A site that mixes exposed hydrophobic side chains, open loop backbone and acidic residues poses an awkward problem: a binder has to cover the greasy parts without leaving nearby polar groups unsatisfied. The target here was a MIP18 family-like domain-containing protein from Actinomycetes, possibly a single domain of it, and the binder was a 63-residue minibinder. All structures and binding effects below were computed, not measured at the bench.

Target sequence: MTEEDQNAGTPERAAADGAQAPPQTEQDIKDAADVEEYLRDVIDPELGINVVDLGLVYDIFIDRSDGVKTAVINMTLTSPACPLTDMLEDQASVAVVNNGAADEVEINWVWIPPWGPHMITEEGREQLRALGFAV

Starting binder: GEEELIREFAKKYAEEFDIDYDTALRFARRLKNKGIEGFEEIVRKAIEGPQYFLYLLRLYKRQ

Backbone model:
Amino acid sequence: MTEEDQNAGTPERAAADGAQAPPQTEQDIKDAADVEEYLRDVIDPELGINVVDLGLVYDIFIDRSDGVKTAVINMTLTSPACPLTDMLEDQASVAVVNNGAADEVEINWVWIPPWGPHMITEEGREQLRALGFAV
Amino acid sequence: GEEELIREFAKKYAEEFDIDYDTALRFARRLKNKGIEGFEEIVRKAIEGPQYFLYLLRLYKRQ
Repeated sequence: MTEEDQNAGTPERAAADGAQAPPQTEQDIKDAADVEEYLRDVIDPELGINVVDLGLVYDIFIDRSDGVKTAVINMTLTSPACPLTDMLEDQASVAVVNNGAADEVEINWVWIPPWGPHMITEEGREQLRALGFAV
Repeated sequence: GEEELIREFAKKYAEEFDIDYDTALRFARRLKNKGIEGFEEIVRKAIEGPQYFLYLLRLYKRQ
């Protein structure tokens, strides 16, 4: 079994079942990076750890096709039965729109690839250890 | 039995989180001792699907 990492330094992952990006300008790429940073204010209410560090954000792009700057976010909750979707959508909208990275936010809940513990960032693991988890 | 299930879960947990087996086993026993309703069902789901590990961590934290 061969482990080959992508050359990208950012832990973004393309969702197979999410929205597909239109062509992205250099500014759109910068805006998407800002969106990712602002999503660190979006907190899993059970664990108290942000969704980026839990590896829940698969990819982000900017869509301007209707004259409105929309941050489109493909992310997962690991379980479709999770009741957190409305809360996380509200947090993401506040975090992205109020900081000016986009006019609107669209979250697409995705399941492919399946989430796994390897997607948790090192910072996320450190926070989990501080909570007493053996990770 | 339940003991075999706990050991199987600890193996999978150690693999998925890349930690040593004995540490994972001690954690698995702490999970069992919390008395989480549906523990065996949740653990069986996590063994079969690594996506369920995050759900299990949430349940542990919930107390």

Binder helix 4 lay across target Trp115, Leu47 and Phe133, with its basic end near target Asp44 and Glu46. Helices 1 and 2 and their connecting loop covered target Pro117 and the stretch from Gly132 to Val135. Substitutions always refer to the binder.

The first mutant, P50E/F53L, changed two helix 4 residues: Pro50 grazed target Trp115 through Pro117, and Phe53 rested on that Pro117. It ranked far worse than the start, and no reliable complex emerged. Losing the aromatic ring against proline may have mattered, though the two substitutions were not separated.

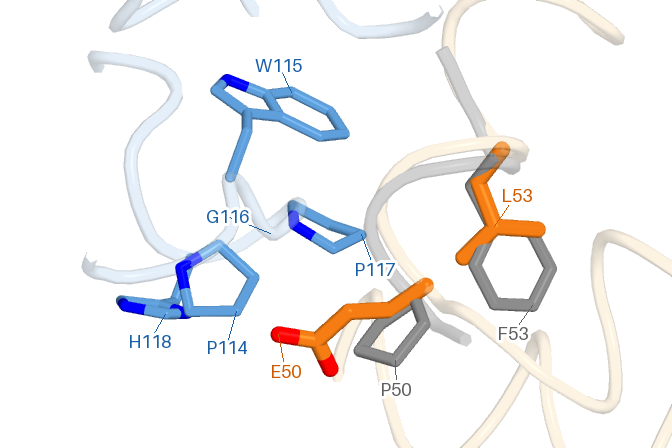
P50E/F53L near target Trp115, Gly116 and Pro117, with old side chains gray, new ones orange and target residues blue. Only one of the repeated predictions is pictured each time, with dashes for its possible hydrogen bonds; the text counts only contacts that most of the models share.

D18G/R58Q replaced a loop aspartate that had no lasting target contact and a helix 4 arginine that formed a salt bridge with target Asp44. The pair was predicted to be helpful and was carried forward. Gln58 hydrogen-bonded to Asp44 and kept the arginine's packing against target Glu46 and Leu47, although binder Lys61 lost its hold on those two. A neutral amide may have suited this spot, or glycine may have eased the loop's turn.

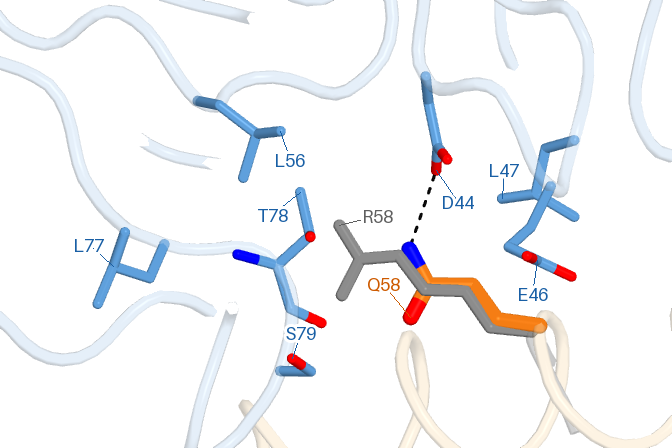
R58Q beside target Asp44, Glu46 and Leu47.

Next, G49D/Y55E altered a loop glycine with no steady partner and a helix 4 tyrosine lying against target Ser79 and Pro80. Compared with the best design so far, it ranked far worse. It could not be placed confidently, perhaps because the loop needed glycine's flexibility or the tyrosine's packing counted in this design.

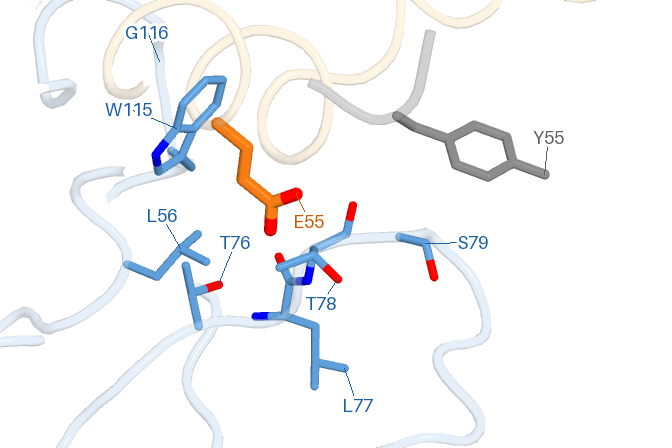
Y55E overlaid on the earlier pose, near target Thr78 and Ser79.

In F17M/Y52F/L57F, helix 1 Phe17 had touched target Pro117 and Val135, with a backbone hydrogen bond to target Arg125. On helix 4, Tyr52 had touched target Pro80, and Leu57 target Phe133. The mutant ranked worse. The binder shifted: Met17 lost the hydrogen bond, Phe52 lost its contact, and Phe57 additionally reached target Leu47 and Thr78. Target Trp115 traded packing with binder Gln51 and Leu54 for Phe53. The new contacts apparently did not repay the losses.

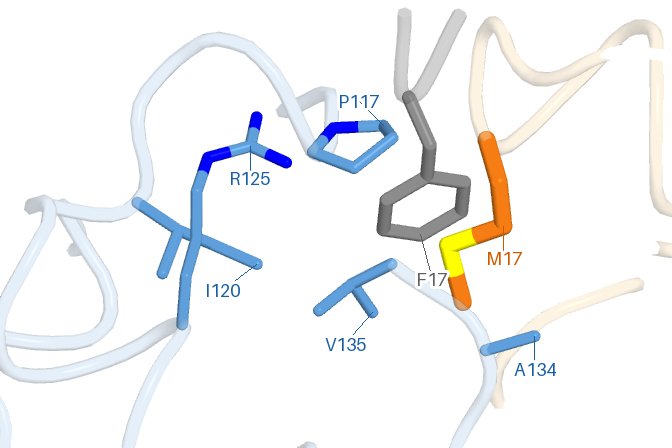
F17M among target Pro117, Arg125 and Val135.

I19E/Q58R/R62K involved loop residue Ile19, which sat against target Ala134 and Val135, Gln58 with its bond to target Asp44, and helix 4 Arg62, salt-bridged to target Glu46. It was predicted to be very harmful. Arg58 regained its salt bridge and hydrogen-bonded to target Thr78, but Lys62 hardly reached Glu46. Glu19 kept the isoleucine's nonpolar neighbors, probably at a cost for partly burying a charge.

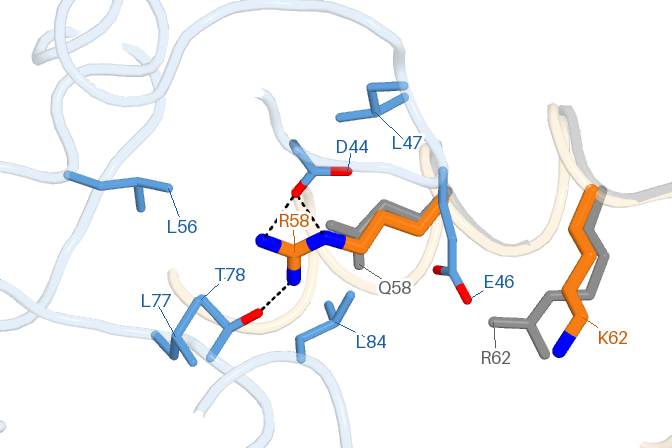
Q58R/R62K with target Asp44, Glu46 and Thr78.

I19Y/Y60E changed the same isoleucine along with helix 4 Tyr60, which leaned on target Phe133. This mutant ranked far worse and gave no dependable binding mode. Tyrosine may have crowded the loop position, and glutamate would be a poor partner for a phenyl ring's face.

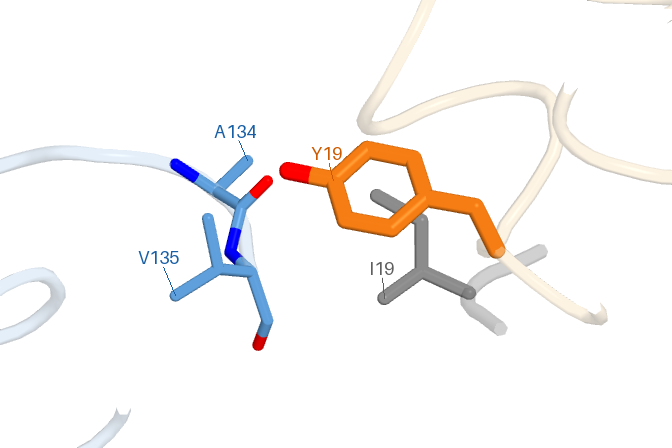
I19Y overlaid on the earlier pose, beside target Ala134 and Val135.

G35K/Y60V paired a loop glycine lacking steady target contact with that same tyrosine on target Phe133. It ranked better and became the best design so far. Val60 still met Phe133, and binder Lys61 regained its packing against target Leu47. A small hydrophobe seemed sufficient at position 60, although Lys35 could have contributed indirectly.

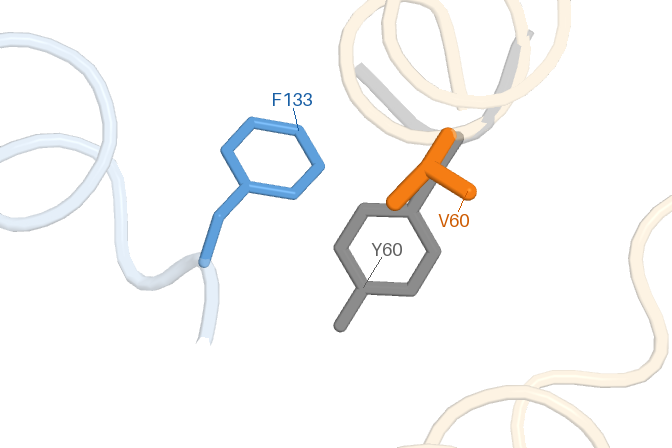
Y60V next to target Phe133.

Then came V43A/Y55E/K61A. Val43 in helix 3 had no stable target contact, Tyr55 by now only brushed target Thr78, and Lys61 in helix 4 lay against target Leu47 and Leu131. The set was predicted to be helpful, and all three were kept. Ala43 stayed off the interface, while Glu55 and Ala61 made only glancing contacts, so the contacts did not explain the gain. Since Y55E was accommodated here, the earlier G49D/Y55E result probably reflected G49D or the different background.

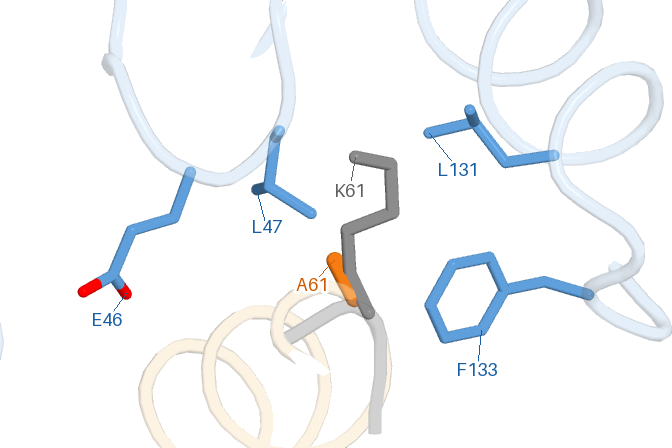
K61A near target Glu46, Leu47, Leu131 and Phe133.

Q51L/V60L changed helix 4 Gln51, which packed against target Pro114 and Trp115 and shared a backbone hydrogen bond with the latter, plus Val60 on target Phe133. The result ranked worse. Leu51 kept the backbone bond but packed against target Thr78 instead, while Leu60 still touched Phe133. Uncovering the proline and tryptophan was a plausible cost.

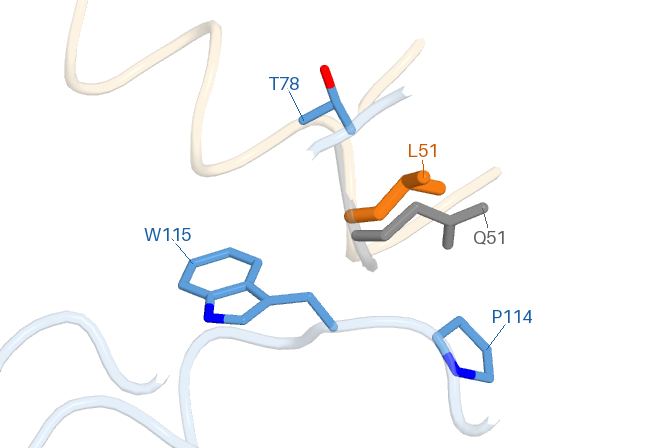
Q51L with target Thr78, Pro114 and Trp115.

Y52R/F53Y/L57F fell entirely in helix 4, where Tyr52 skimmed target Thr78, Phe53 covered target Pro117, and Leu57 now nestled among target Leu47, Leu128 and Phe133. It was predicted to be strongly harmful, with no trustworthy pose. An added hydroxyl at 53 or a bulkier ring at 57 may have disrupted close nonpolar packing.

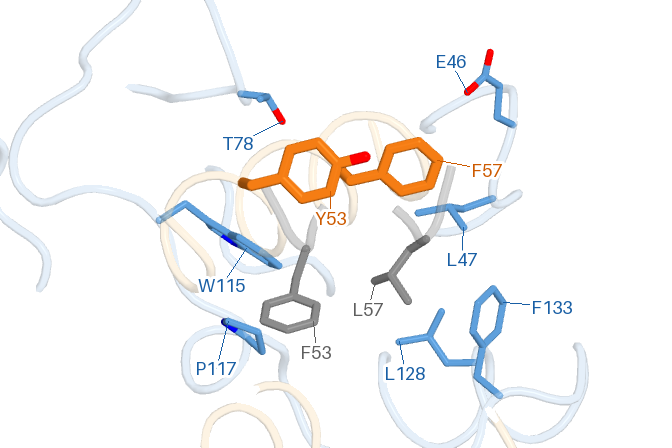
F53Y/L57F overlaid on the earlier pose, with target Leu47, Pro117, Leu128 and Phe133.

F27K/Y52N replaced helix 2 Phe27, which lay on target Phe133 and Ala134, and the marginally engaged Tyr52. It ranked far worse, and the binder found no convincing position. Phe27 had more contact to lose, making its exchange for a charged residue the likelier cause.

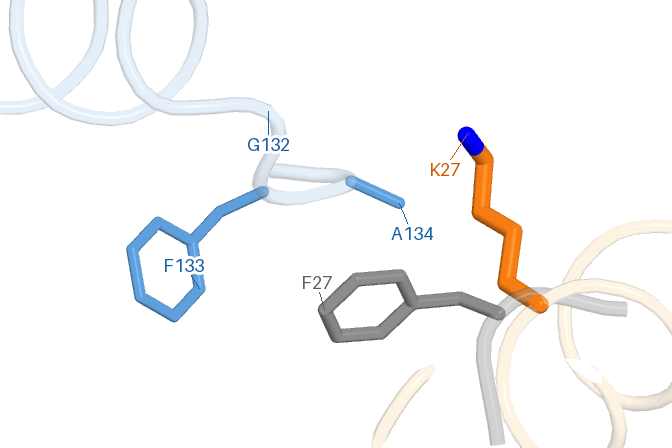
F27K overlaid on the earlier pose, by target Gly132, Phe133 and Ala134.

I19Y/F53Y/L57F enlarged three residues that touched, respectively, target Ala134 and Val135, target Pro117, and the patch around target Leu128. This combination also ranked far worse, without a credible complex. Crowding was a reasonable guess, but none of these substitutions was tested alone.

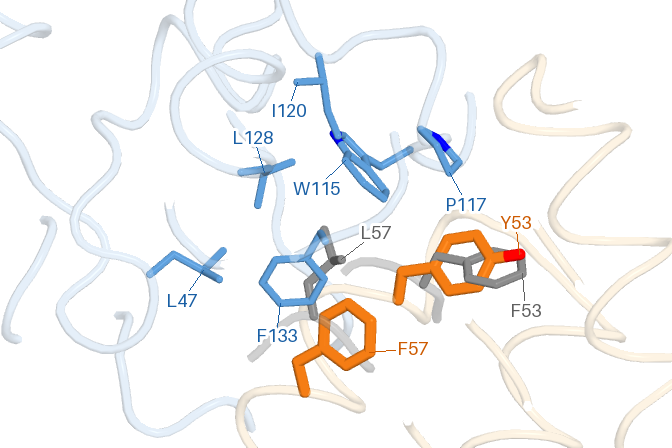
F53Y/L57F overlaid on the earlier pose, near target Trp115, Pro117, Ile120 and Leu128.

In E16H/R62Q, helix 1 Glu16 had rested against target Pro117, and Arg62 had paired with target Glu46. The prediction was that this was very harmful. No reliable pose remained to inspect, but glutamine cannot form a salt bridge, and that bridge had also vanished in the mutant containing R62K.

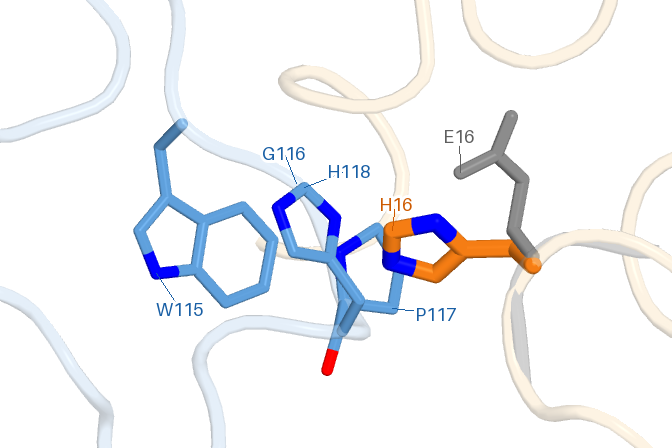
E16H overlaid on the earlier pose, beside target Pro117 and His118.

T23I/F27Y/Q51H altered helix 2 Thr23, which just reached target Ala134, Phe27 on target Phe133 and Ala134, and Gln51 on target Pro114 and Trp115. It ranked far worse, leaving the binder's placement uncertain. Disturbing both packing regions at once may have been too much.

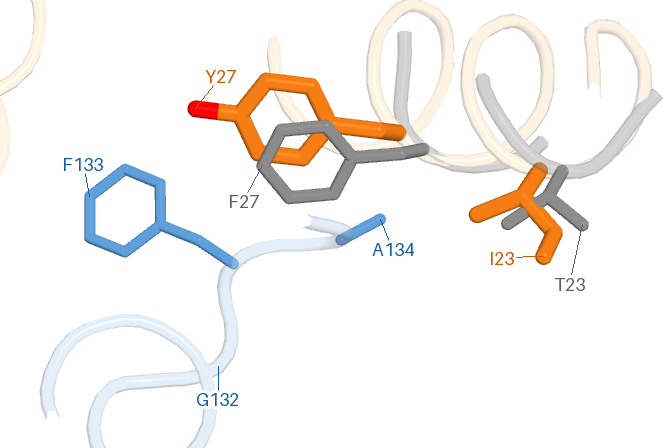
T23I/F27Y overlaid on the earlier pose, near target Phe133 and Ala134.

Y13F/E16F/Q58R changed helix 1 Tyr13, which hydrogen-bonded to the backbone of target Ala134, together with Glu16 on target Pro117 and Gln58 at target Asp44. It was predicted to be harmful. Phe16 kept the proline contact and Arg58 restored the salt bridge, but Phe13 lost the hydrogen bond and packed against target Val135 instead. The missing hydroxyl was a likely contributor.

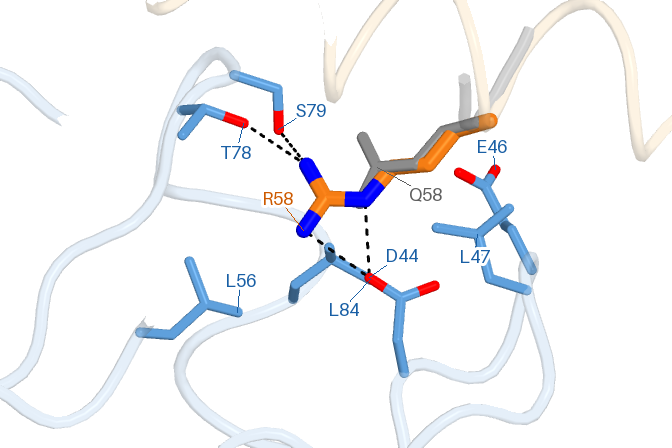
Q58R facing target Asp44, Glu46 and Leu47.

E16A/F17Y changed two neighbors on target Pro117, with Phe17 also contacting target Val135 and Arg125. Against the best design so far, it ranked far worse. Both new residues kept the old contacts, including the backbone hydrogen bond, so these offered no explanation.

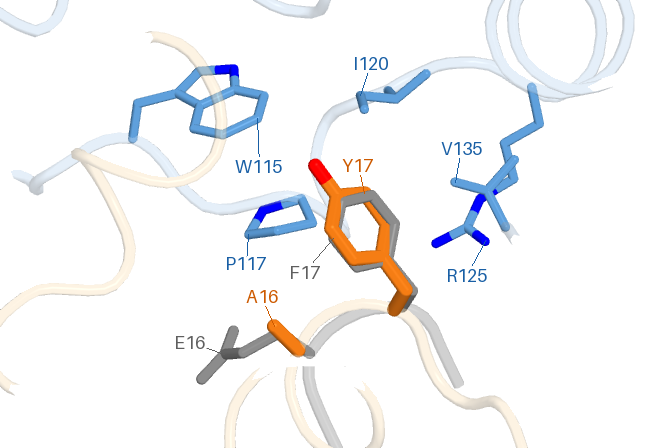
E16A/F17Y with target Pro117, Arg125 and Val135.

The overall best was the design carrying D18G/G35K/V43A/Y55E/R58Q/Y60V/K61A. It ranked far better than the start and had a confidently predicted interface.

Final binder: GEEELIREFAKKYAEEFGIDYDTALRFARRLKNKKIEGFEEIARKAIEGPQYFLELLQLVARQ

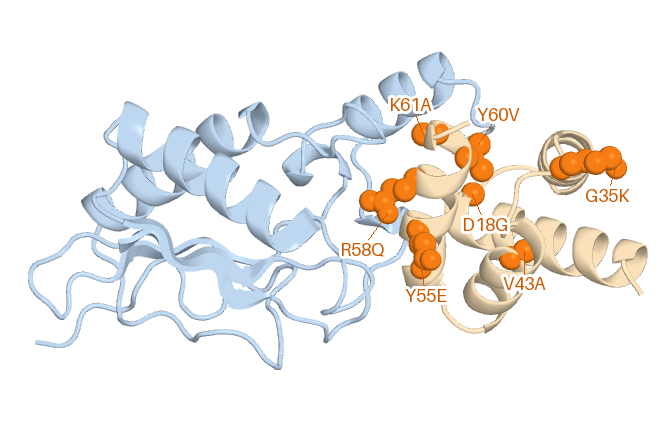
The final complex, with the target pale blue, the binder pale orange and side chains differing from the start as orange spheres.

For this target, the predictions favored a closely fitted hydrophobic face: binder Phe17 and Phe53 on target Pro117, binder Ile19 and Phe27 along target Phe133 to Val135, binder Leu54 on target Leu56 and Trp115, and binder Leu57 and a small hydrophobe at 60 around target Phe133. The favored polar anchors were binder Tyr13 and Gln51, bonded to the backbone of target Ala134 and Trp115, and binder Gln58 and Arg62, facing target Asp44 and Glu46. Binder Glu16 was also best left beside target Pro117. The predictions disfavored mutants that put charge at binder positions 19, 27 or 60, enlarged 19 or 57, added hydroxyls to the interface phenylalanines, or gave up the Tyr13 hydrogen bond or Arg62 salt bridge. Because every mutant combined substitutions, these preferences for individual positions remained inferences.